# Fitting a nanobody to the strand and helix of a DUF296 protein

Exposed backbone needs hydrogen-bond partners at the right distance and angle, while nonpolar side chains need a close-fitting cover that keeps water out. The site on this target, a DUF296 domain-containing protein from Caldisphaera sp., posed both problems at once, with a charged N-terminal strand beside a partly hydrophobic helix. All structures and outcomes here came from computational prediction, and none was confirmed by experiment.

Target sequence: MKHRIDKNFIIAKLDKDEDLMFQLENLAVLYNINAGIILTGIGMLKNFEVGYFNGSNYDSININERYELVSMHGSITKNEPRLHIHVGLASPKKELIGGHLIRATVDPLVELTILKIDGSFSRVYNPETNLKEFDPVI

Starting nanobody sequence: QVQLQESGGGLVEAGGSLRLSCLGSGLTEDTPAMGWFRQAPGKEREFVASIDWITGQTNYADSVKGRFTISRDNAKNTVYLQMSSLKPEDTAVYYCAGLDSRGGIVWGQGTQVTVSS

A model of the two together, with the target as the first chain:
Amino acid sequence: MKHRIDKNFIIAKLDKDEDLMFQLENLAVLYNINAGIILTGIGMLKNFEVGYFNGSNYDSININERYELVSMHGSITKNEPRLHIHVGLASPKKELIGGHLIRATVDPLVELTILKIDGSFSRVYNPETNLKEFDPVI
Amino acid sequence: QVQLQESGGGLVEAGGSLRLSCLGSGLTEDTPAMGWFRQAPGKEREFVASIDWITGQTNYADSVKGRFTISRDNAKNTVYLQMSSLKPEDTAVYYCAGLDSRGGIVWGQGTQVTVSS
């Protein structure tokens, strides 16, 4: 992975066979990101899992083929789950699928930009939704 | 393949100064940001400072702003932490860190800094 920070923007290029979620967590640690917004992500992914929240758990699919990453957005918080990311992925036939990103491997590359915000974002459990919900205040 | 070696720790009186060094070997092209972290006894490892190799942009924890300066020497593959106005609360093992292109964060073995009152 090649990366740098310019003002509050972390700009990264992930290389083939890198673990996308793992490298995003490493960027958050090294740049001290306790509040972040994933502004863009484009490239291609393989060996990925995307989910749909069914009220209790994520119903997910696993795809080993290489898909075009056409959209990637999310938030980074101080506490777990540190990353919350949704993706849009296009098949070789240009059919779009997407959802909650659980894992992915980069192939051949991903270009991404993160906005670092001062302070912290949190995840706070809400028993009504059964989710650790984004909280931009605490 | 990235390997980090810290040096420059020691005992210093409150208000004193130390300079820590981190010598990197192996993969520098894919490790363009490096930083310093510290761990006091019984506490979690905390961020201290980081520097971007390309832009030279620095980032500091609030607790060290104005007292610590991170810098780099790309020709020597070395990152420095200049610590001044040291306080007893700065007592910790100081770790150098960098990103490995394949493995994640690479940590050095640490160097002890002890600030006496």

Numbering runs sequentially along each chain and follows no antibody scheme. A script chose the replacements and applied them to the best design so far, called the reference.

In the starting model, the binder's CDR2 met target residues R4 to K7, while L99 and I105 of CDR3 lay against the helix around target N26. Binder A33 covered target L30 and Y31, and the framework residues F37 and F47 rested on target V29 and N32, respectively.

## Design 1: D52S

Binder D52, in CDR2, packed against target R4 and I5 and hydrogen-bonded to the I5 backbone. With serine there, the design scored below the reference. No reliable pose emerged, so its contacts could not be read. Serine is shorter and uncharged, and may have been a poorer partner for the strand.

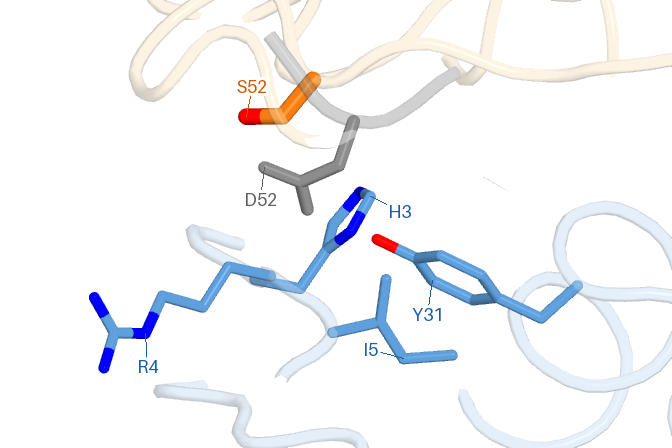
D52S near target H3, R4, I5 and Y31, with the old side chain in gray, the new one in orange and target residues in blue. In every panel, a dashed line is a polar contact in that particular model; the discussion ignores those that don't recur across predictions.

## Design 2: I105T

In CDR3, I105 lay against N26 and V29 of the target helix. Replacing it with threonine lowered predicted affinity and left the binding mode uncertain. Threonine keeps the branched shape but is smaller and more polar, probably making it a worse cover for the helix.

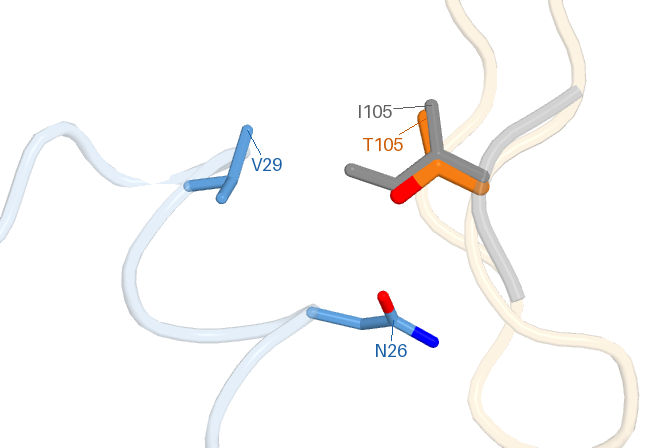
I105T laid onto the reference pose, with target N26 and V29.

## Design 3: I105V

Valine removed just one carbon from the isoleucine that contacted target N26 and V29. This design also scored below the reference, without a dependable pose. Since valine is nonpolar, the result suggested that reach mattered as well as hydrophobicity.

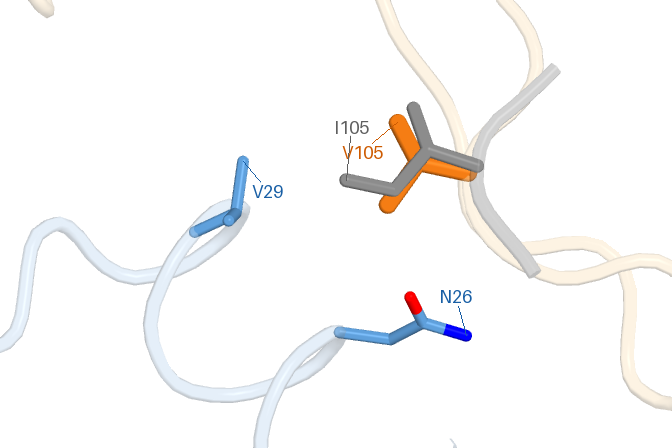
I105V beside target N26 and V29.

## Design 4: D52N and A97L

The aspartate bonded to the target I5 backbone became asparagine, and CDR3 residue A97, which only grazed target L30, became leucine. Predicted affinity fell, and the complex could not be modelled with confidence. Lost charge or crowding by leucine could have been responsible, but the pair did not separate these explanations.

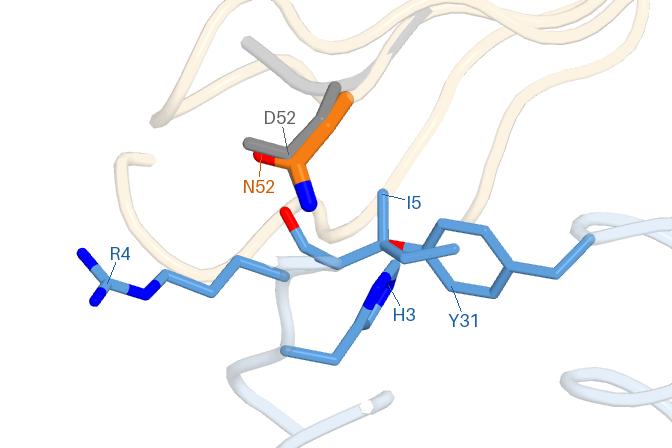
D52N laid onto the reference pose, with target H3, R4, I5 and Y31.

## Design 5: I105A

Alanine cut the binder side chain resting on target N26 and V29 down to a methyl group. The score dropped below the reference, and the placement was again unreliable. Three smaller residues had now lost to isoleucine, consistent with a need for nonpolar bulk here.

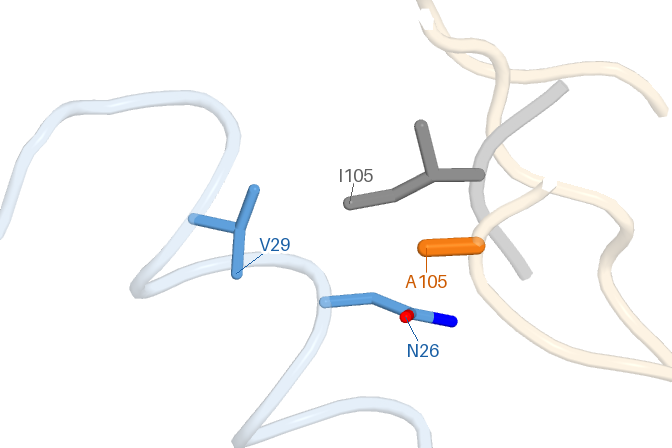
I105A beside target N26 and V29.

## Design 6: D52Y

This replacement put a large aromatic ring where D52 had met target R4 and I5. Predicted affinity went down, with no trustworthy pose to inspect. Tyrosine can hydrogen-bond, but its hydroxyl lies much farther from the main chain and probably could not stand in for the carboxylate.

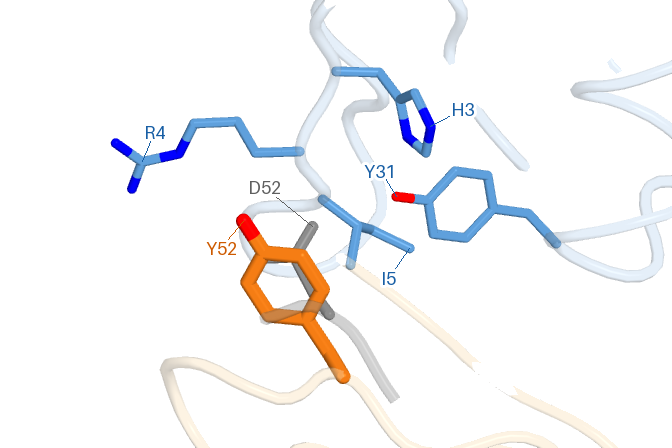
D52Y near target H3, R4, I5 and Y31.

## Design 7: D52G

Glycine removed the side chain that had engaged target R4 and I5 altogether. The design scored below the reference and gave no convincing binding mode. Simply making room did not help, which suggested that aspartate contributed something of its own.

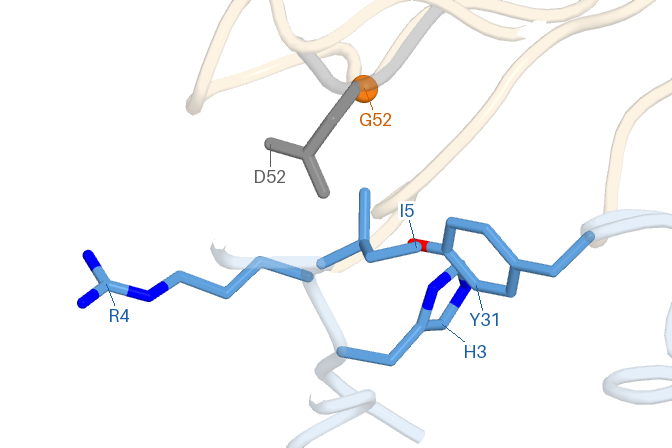
D52G laid onto the reference pose, with target H3, R4, I5 and Y31.

## Design 8: G103R

G103 in CDR3 made only glancing contact with target F22. With arginine in its place, predicted affinity rose sharply, and this design became the reference.

Arginine itself still only brushed F22. Elsewhere, binder I105 gained packing on target L30, while binder N59 lost a hydrogen bond to target K116. These contacts hardly explained so large a gain. One possibility is that replacing a flexible glycine steadied CDR3 against the helix.

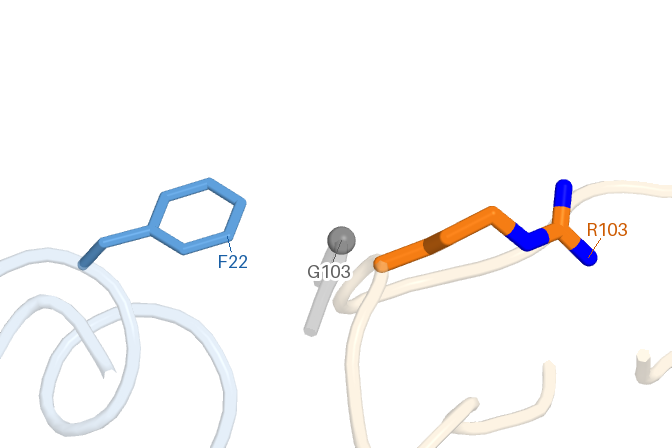
G103R beside target F22.

## Design 9: D30A

In the new reference, binder D30 of CDR1 packed on target K2 and formed a backbone-to-backbone hydrogen bond with target H3. The alanine design scored far below it.

A30 had neither contact and merely skimmed target M1. Alanine can make the same backbone bonds, so the aspartate side chain may have helped position the loop, perhaps through attraction to the positively charged strand.

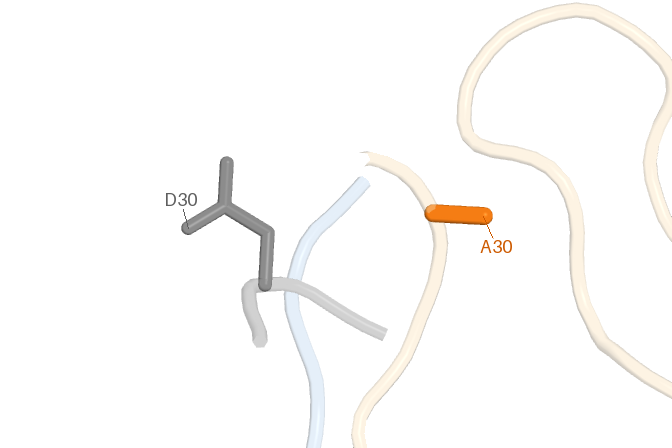
D30A with the old binder laid onto the new pose, and no target residue close enough to be drawn.

## Design 10: P32N

Binder P32, also in CDR1, packed against target H3. Changing it to asparagine raised predicted affinity, and P32N joined G103R in the reference.

The asparagine kept that packing and added a hydrogen bond to the H3 backbone. Binder I54 and T55 gained packing on target R4 and D6, respectively, although binder D30 stopped packing on target K2. Proline has no hydrogen-bond donor, so asparagine probably suited the exposed strand better.

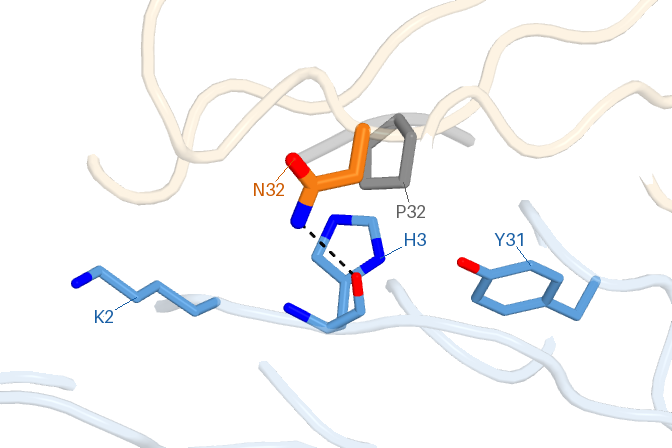
P32N near target K2, H3 and Y31.

## Design 11: A33V and N59V

A33 in CDR1 covered target L30 and Y31, while N59 in CDR2 by now had only faint contact with target I5 and K116. Changing both to valine gave a design that scored above the reference, and both were carried forward.

Binder V33 reached target H3 as well as L30 and Y31, whereas V59 lightly touched target I5, Y31, N32 and K116. Binder S50 gained a hydrogen bond to the target L30 backbone, binder D52 packed on target Y31, and binder T55 lost its packing on target D6. Better filling around Y31 was a plausible cause, but neither valine was tested alone.

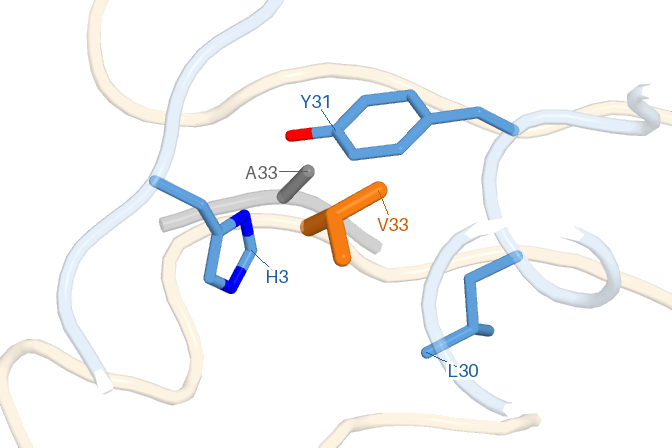
A33V against target H3, L30 and Y31.

## Design 12: G104N

G104 in CDR3 sat at the edge of contact with target F22 and N26. Asparagine at this position brought a steep fall in predicted affinity.

The pose shifted, N104 only grazed target F22, and the backbone of binder S101 lost its hydrogen bond to target Q23. The loop may have needed glycine's small size or unusual backbone angles here, even though the neighbouring glycine had been replaceable.

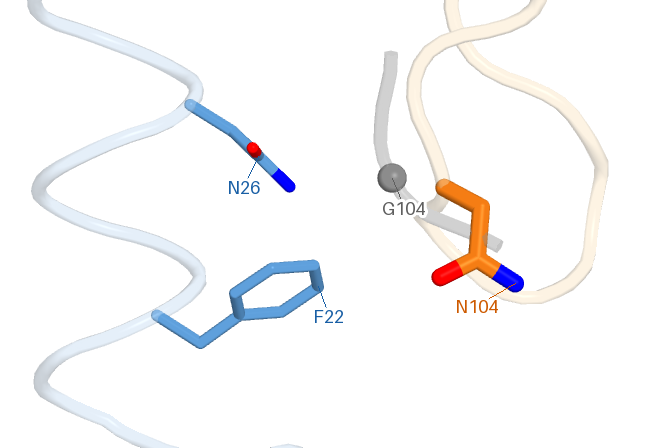
G104N near target F22 and N26.

## Design 13: V59I

Isoleucine added a carbon to binder V59, which loosely bordered target I5, Y31, N32 and K116. The design scored about level with the reference, so valine stayed.

I59 packed on target Y31 and K116, but the binder's N32 lost its packing on target H3. The gain and loss may have offset each other.

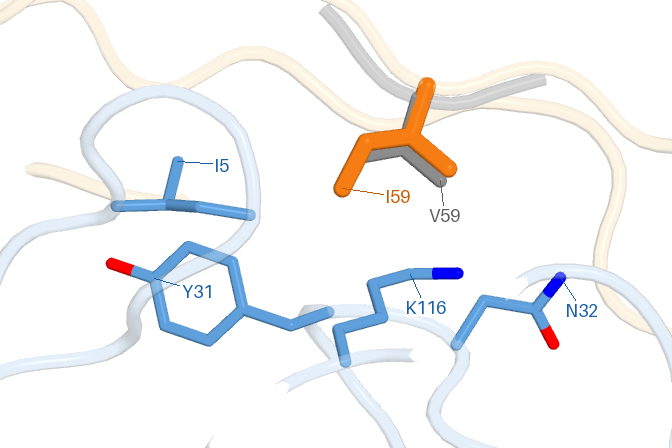
V59I among target I5, Y31, N32 and K116.

## Design 14: D52A

By this stage, binder D52 packed on target R4, I5 and Y31 and hydrogen-bonded to both Y31 and the I5 backbone. Trimming it to alanine put the design far below the reference.

A52 retained only slight contact with Y31. Binder N32 lost its bond to the target H3 backbone, and binder T55 lost both its bond to the I5 backbone and its packing on R4. Binder V59 did gain packing on Y31. The spread of losses suggested that aspartate organised several neighbouring contacts along the strand.

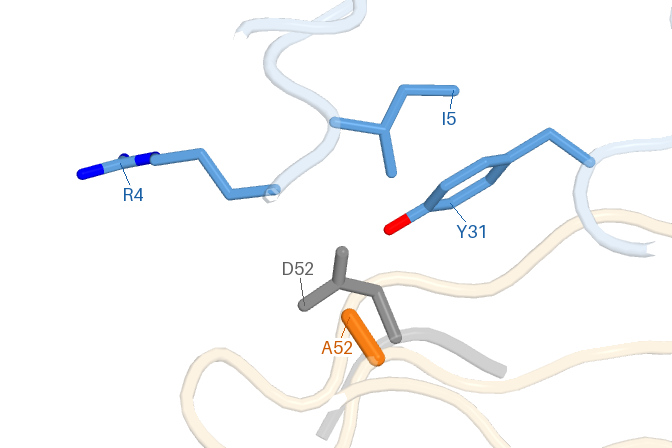
D52A near target R4, I5 and Y31.

## Design 15: D52L

Leucine offered a branched, nonpolar shape in place of the aspartate bonded to target I5 and Y31. Predicted affinity fell by a large margin.

L52 packed on target R4 and Y31 but made neither hydrogen bond. Binder T55 again lost its hold on R4 and the I5 backbone, and binder V33 lost its packing on Y31. New contacts from binder Q57 to the I5 backbone and from V59 to Y31 did not compensate. Taken together, the replacements at position 52 pointed to a need for a compact, charged hydrogen-bond acceptor.

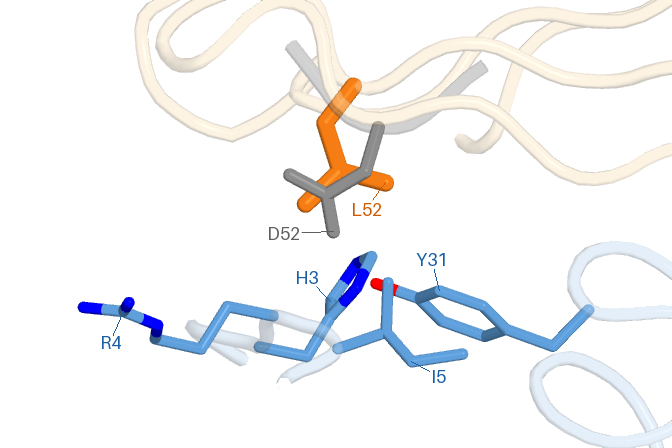
D52L near target H3, R4, I5 and Y31.

## Design 16: E29S and R103V

Binder E29 in CDR1, which had no consistent target contact, became serine, and R103, which brushed target F22, became valine. Predicted affinity was essentially unchanged, and neither replacement was kept.

S29 made no lasting contact either, and V103 only skimmed F22. Both positions seemed peripheral, although opposing effects could have cancelled.

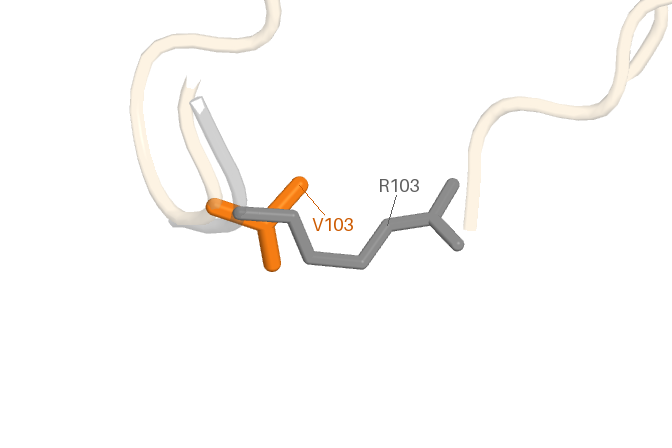
R103V in the design that also carried E29S, with no target residue close enough to be drawn.

## Design 17: S50F

S50 in CDR2 hydrogen-bonded to the backbone of target L30. With phenylalanine there, the design scored far below the reference.

The ring packed on target I5 and Y31, but the serine's bond was gone. Binder D52 lost its packing and hydrogen bond with Y31, and binder F37 lost its packing on target V29. The ring probably crowded a space that suited a small polar group.

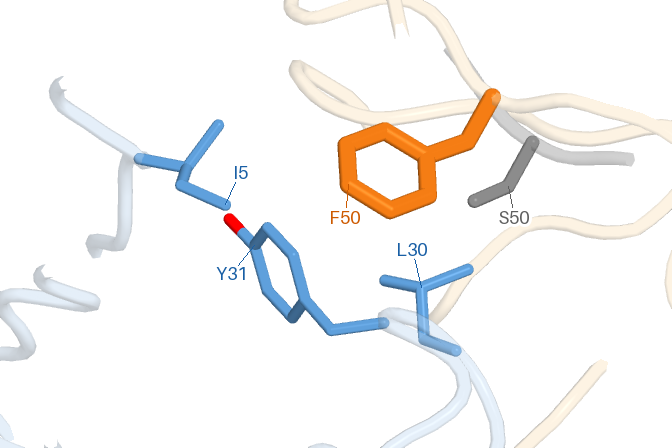
S50F against target I5, L30 and Y31.

## Design 18: R103V

Here valine alone replaced the arginine at the fringe of target F22. The score roughly matched the reference, which kept its arginine.

V103 touched F22 just as lightly. Arginine's charge and length therefore appeared dispensable, supporting the inference that the earlier gain came from replacing glycine.

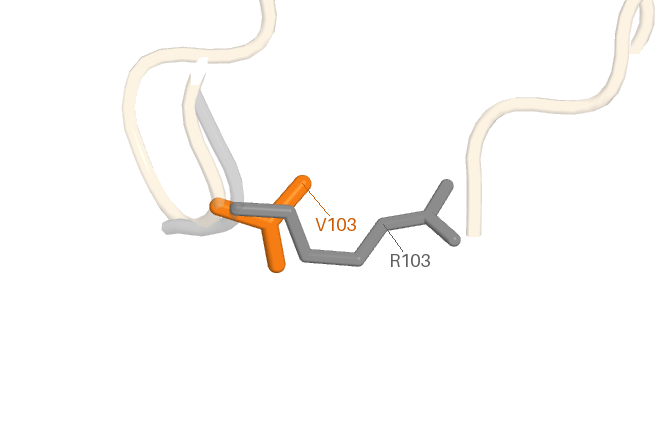
R103V, with no target residue close enough to be drawn.

## The best design and what this target wants

Design 11 was the best overall, carrying P32N, A33V, N59V and G103R. It scored far above the starting nanobody and had a confidently predicted interface.

Its sequence: QVQLQESGGGLVEAGGSLRLSCLGSGLTEDTNVMGWFRQAPGKEREFVASIDWITGQTVYADSVKGRFTISRDNAKNTVYLQMSSLKPEDTAVYYCAGLDSRRGIVWGQGTQVTVSS

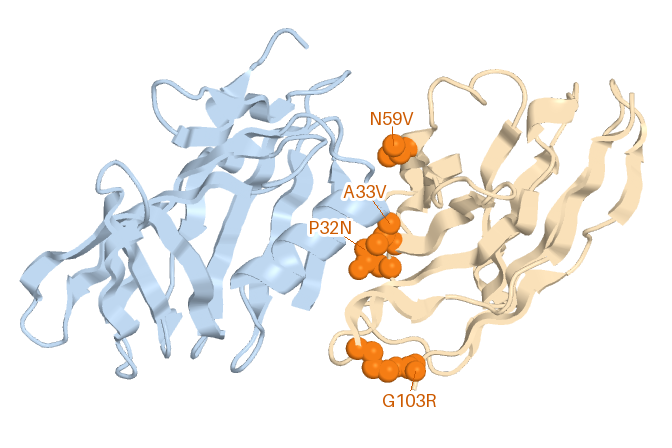
The whole final complex, with the target in pale blue, the binder in pale orange and side chains that differ from the start as orange spheres.

Along the target strand, the predictions favored polar partners for the backbone: binder N32 for H3, D52 and T55 for I5, and Q57 for K7. D52 also bonded to target Y31, and every design that replaced it scored lower. Aspartate was preferred to alanine at binder position 30 as well.

On the helix, the predictions favored nonpolar cover, with full-length isoleucine at binder position 105 against target N26, V29 and L30. Binder L99, F37 and F47 added packing but were never varied. Valines at binder positions 33 and 59 helped as a pair around target Y31, and isoleucine served equally well at 59. Binder position 50 suited a small hydrogen-bonding residue facing the target L30 backbone.

In CDR3, the predictions favored a side chain at 103, where arginine and valine were comparable, and glycine over asparagine at 104. The changes to avoid were removing the carboxylate at 52 or 30, shrinking I105, and adding bulk at 50 or 104.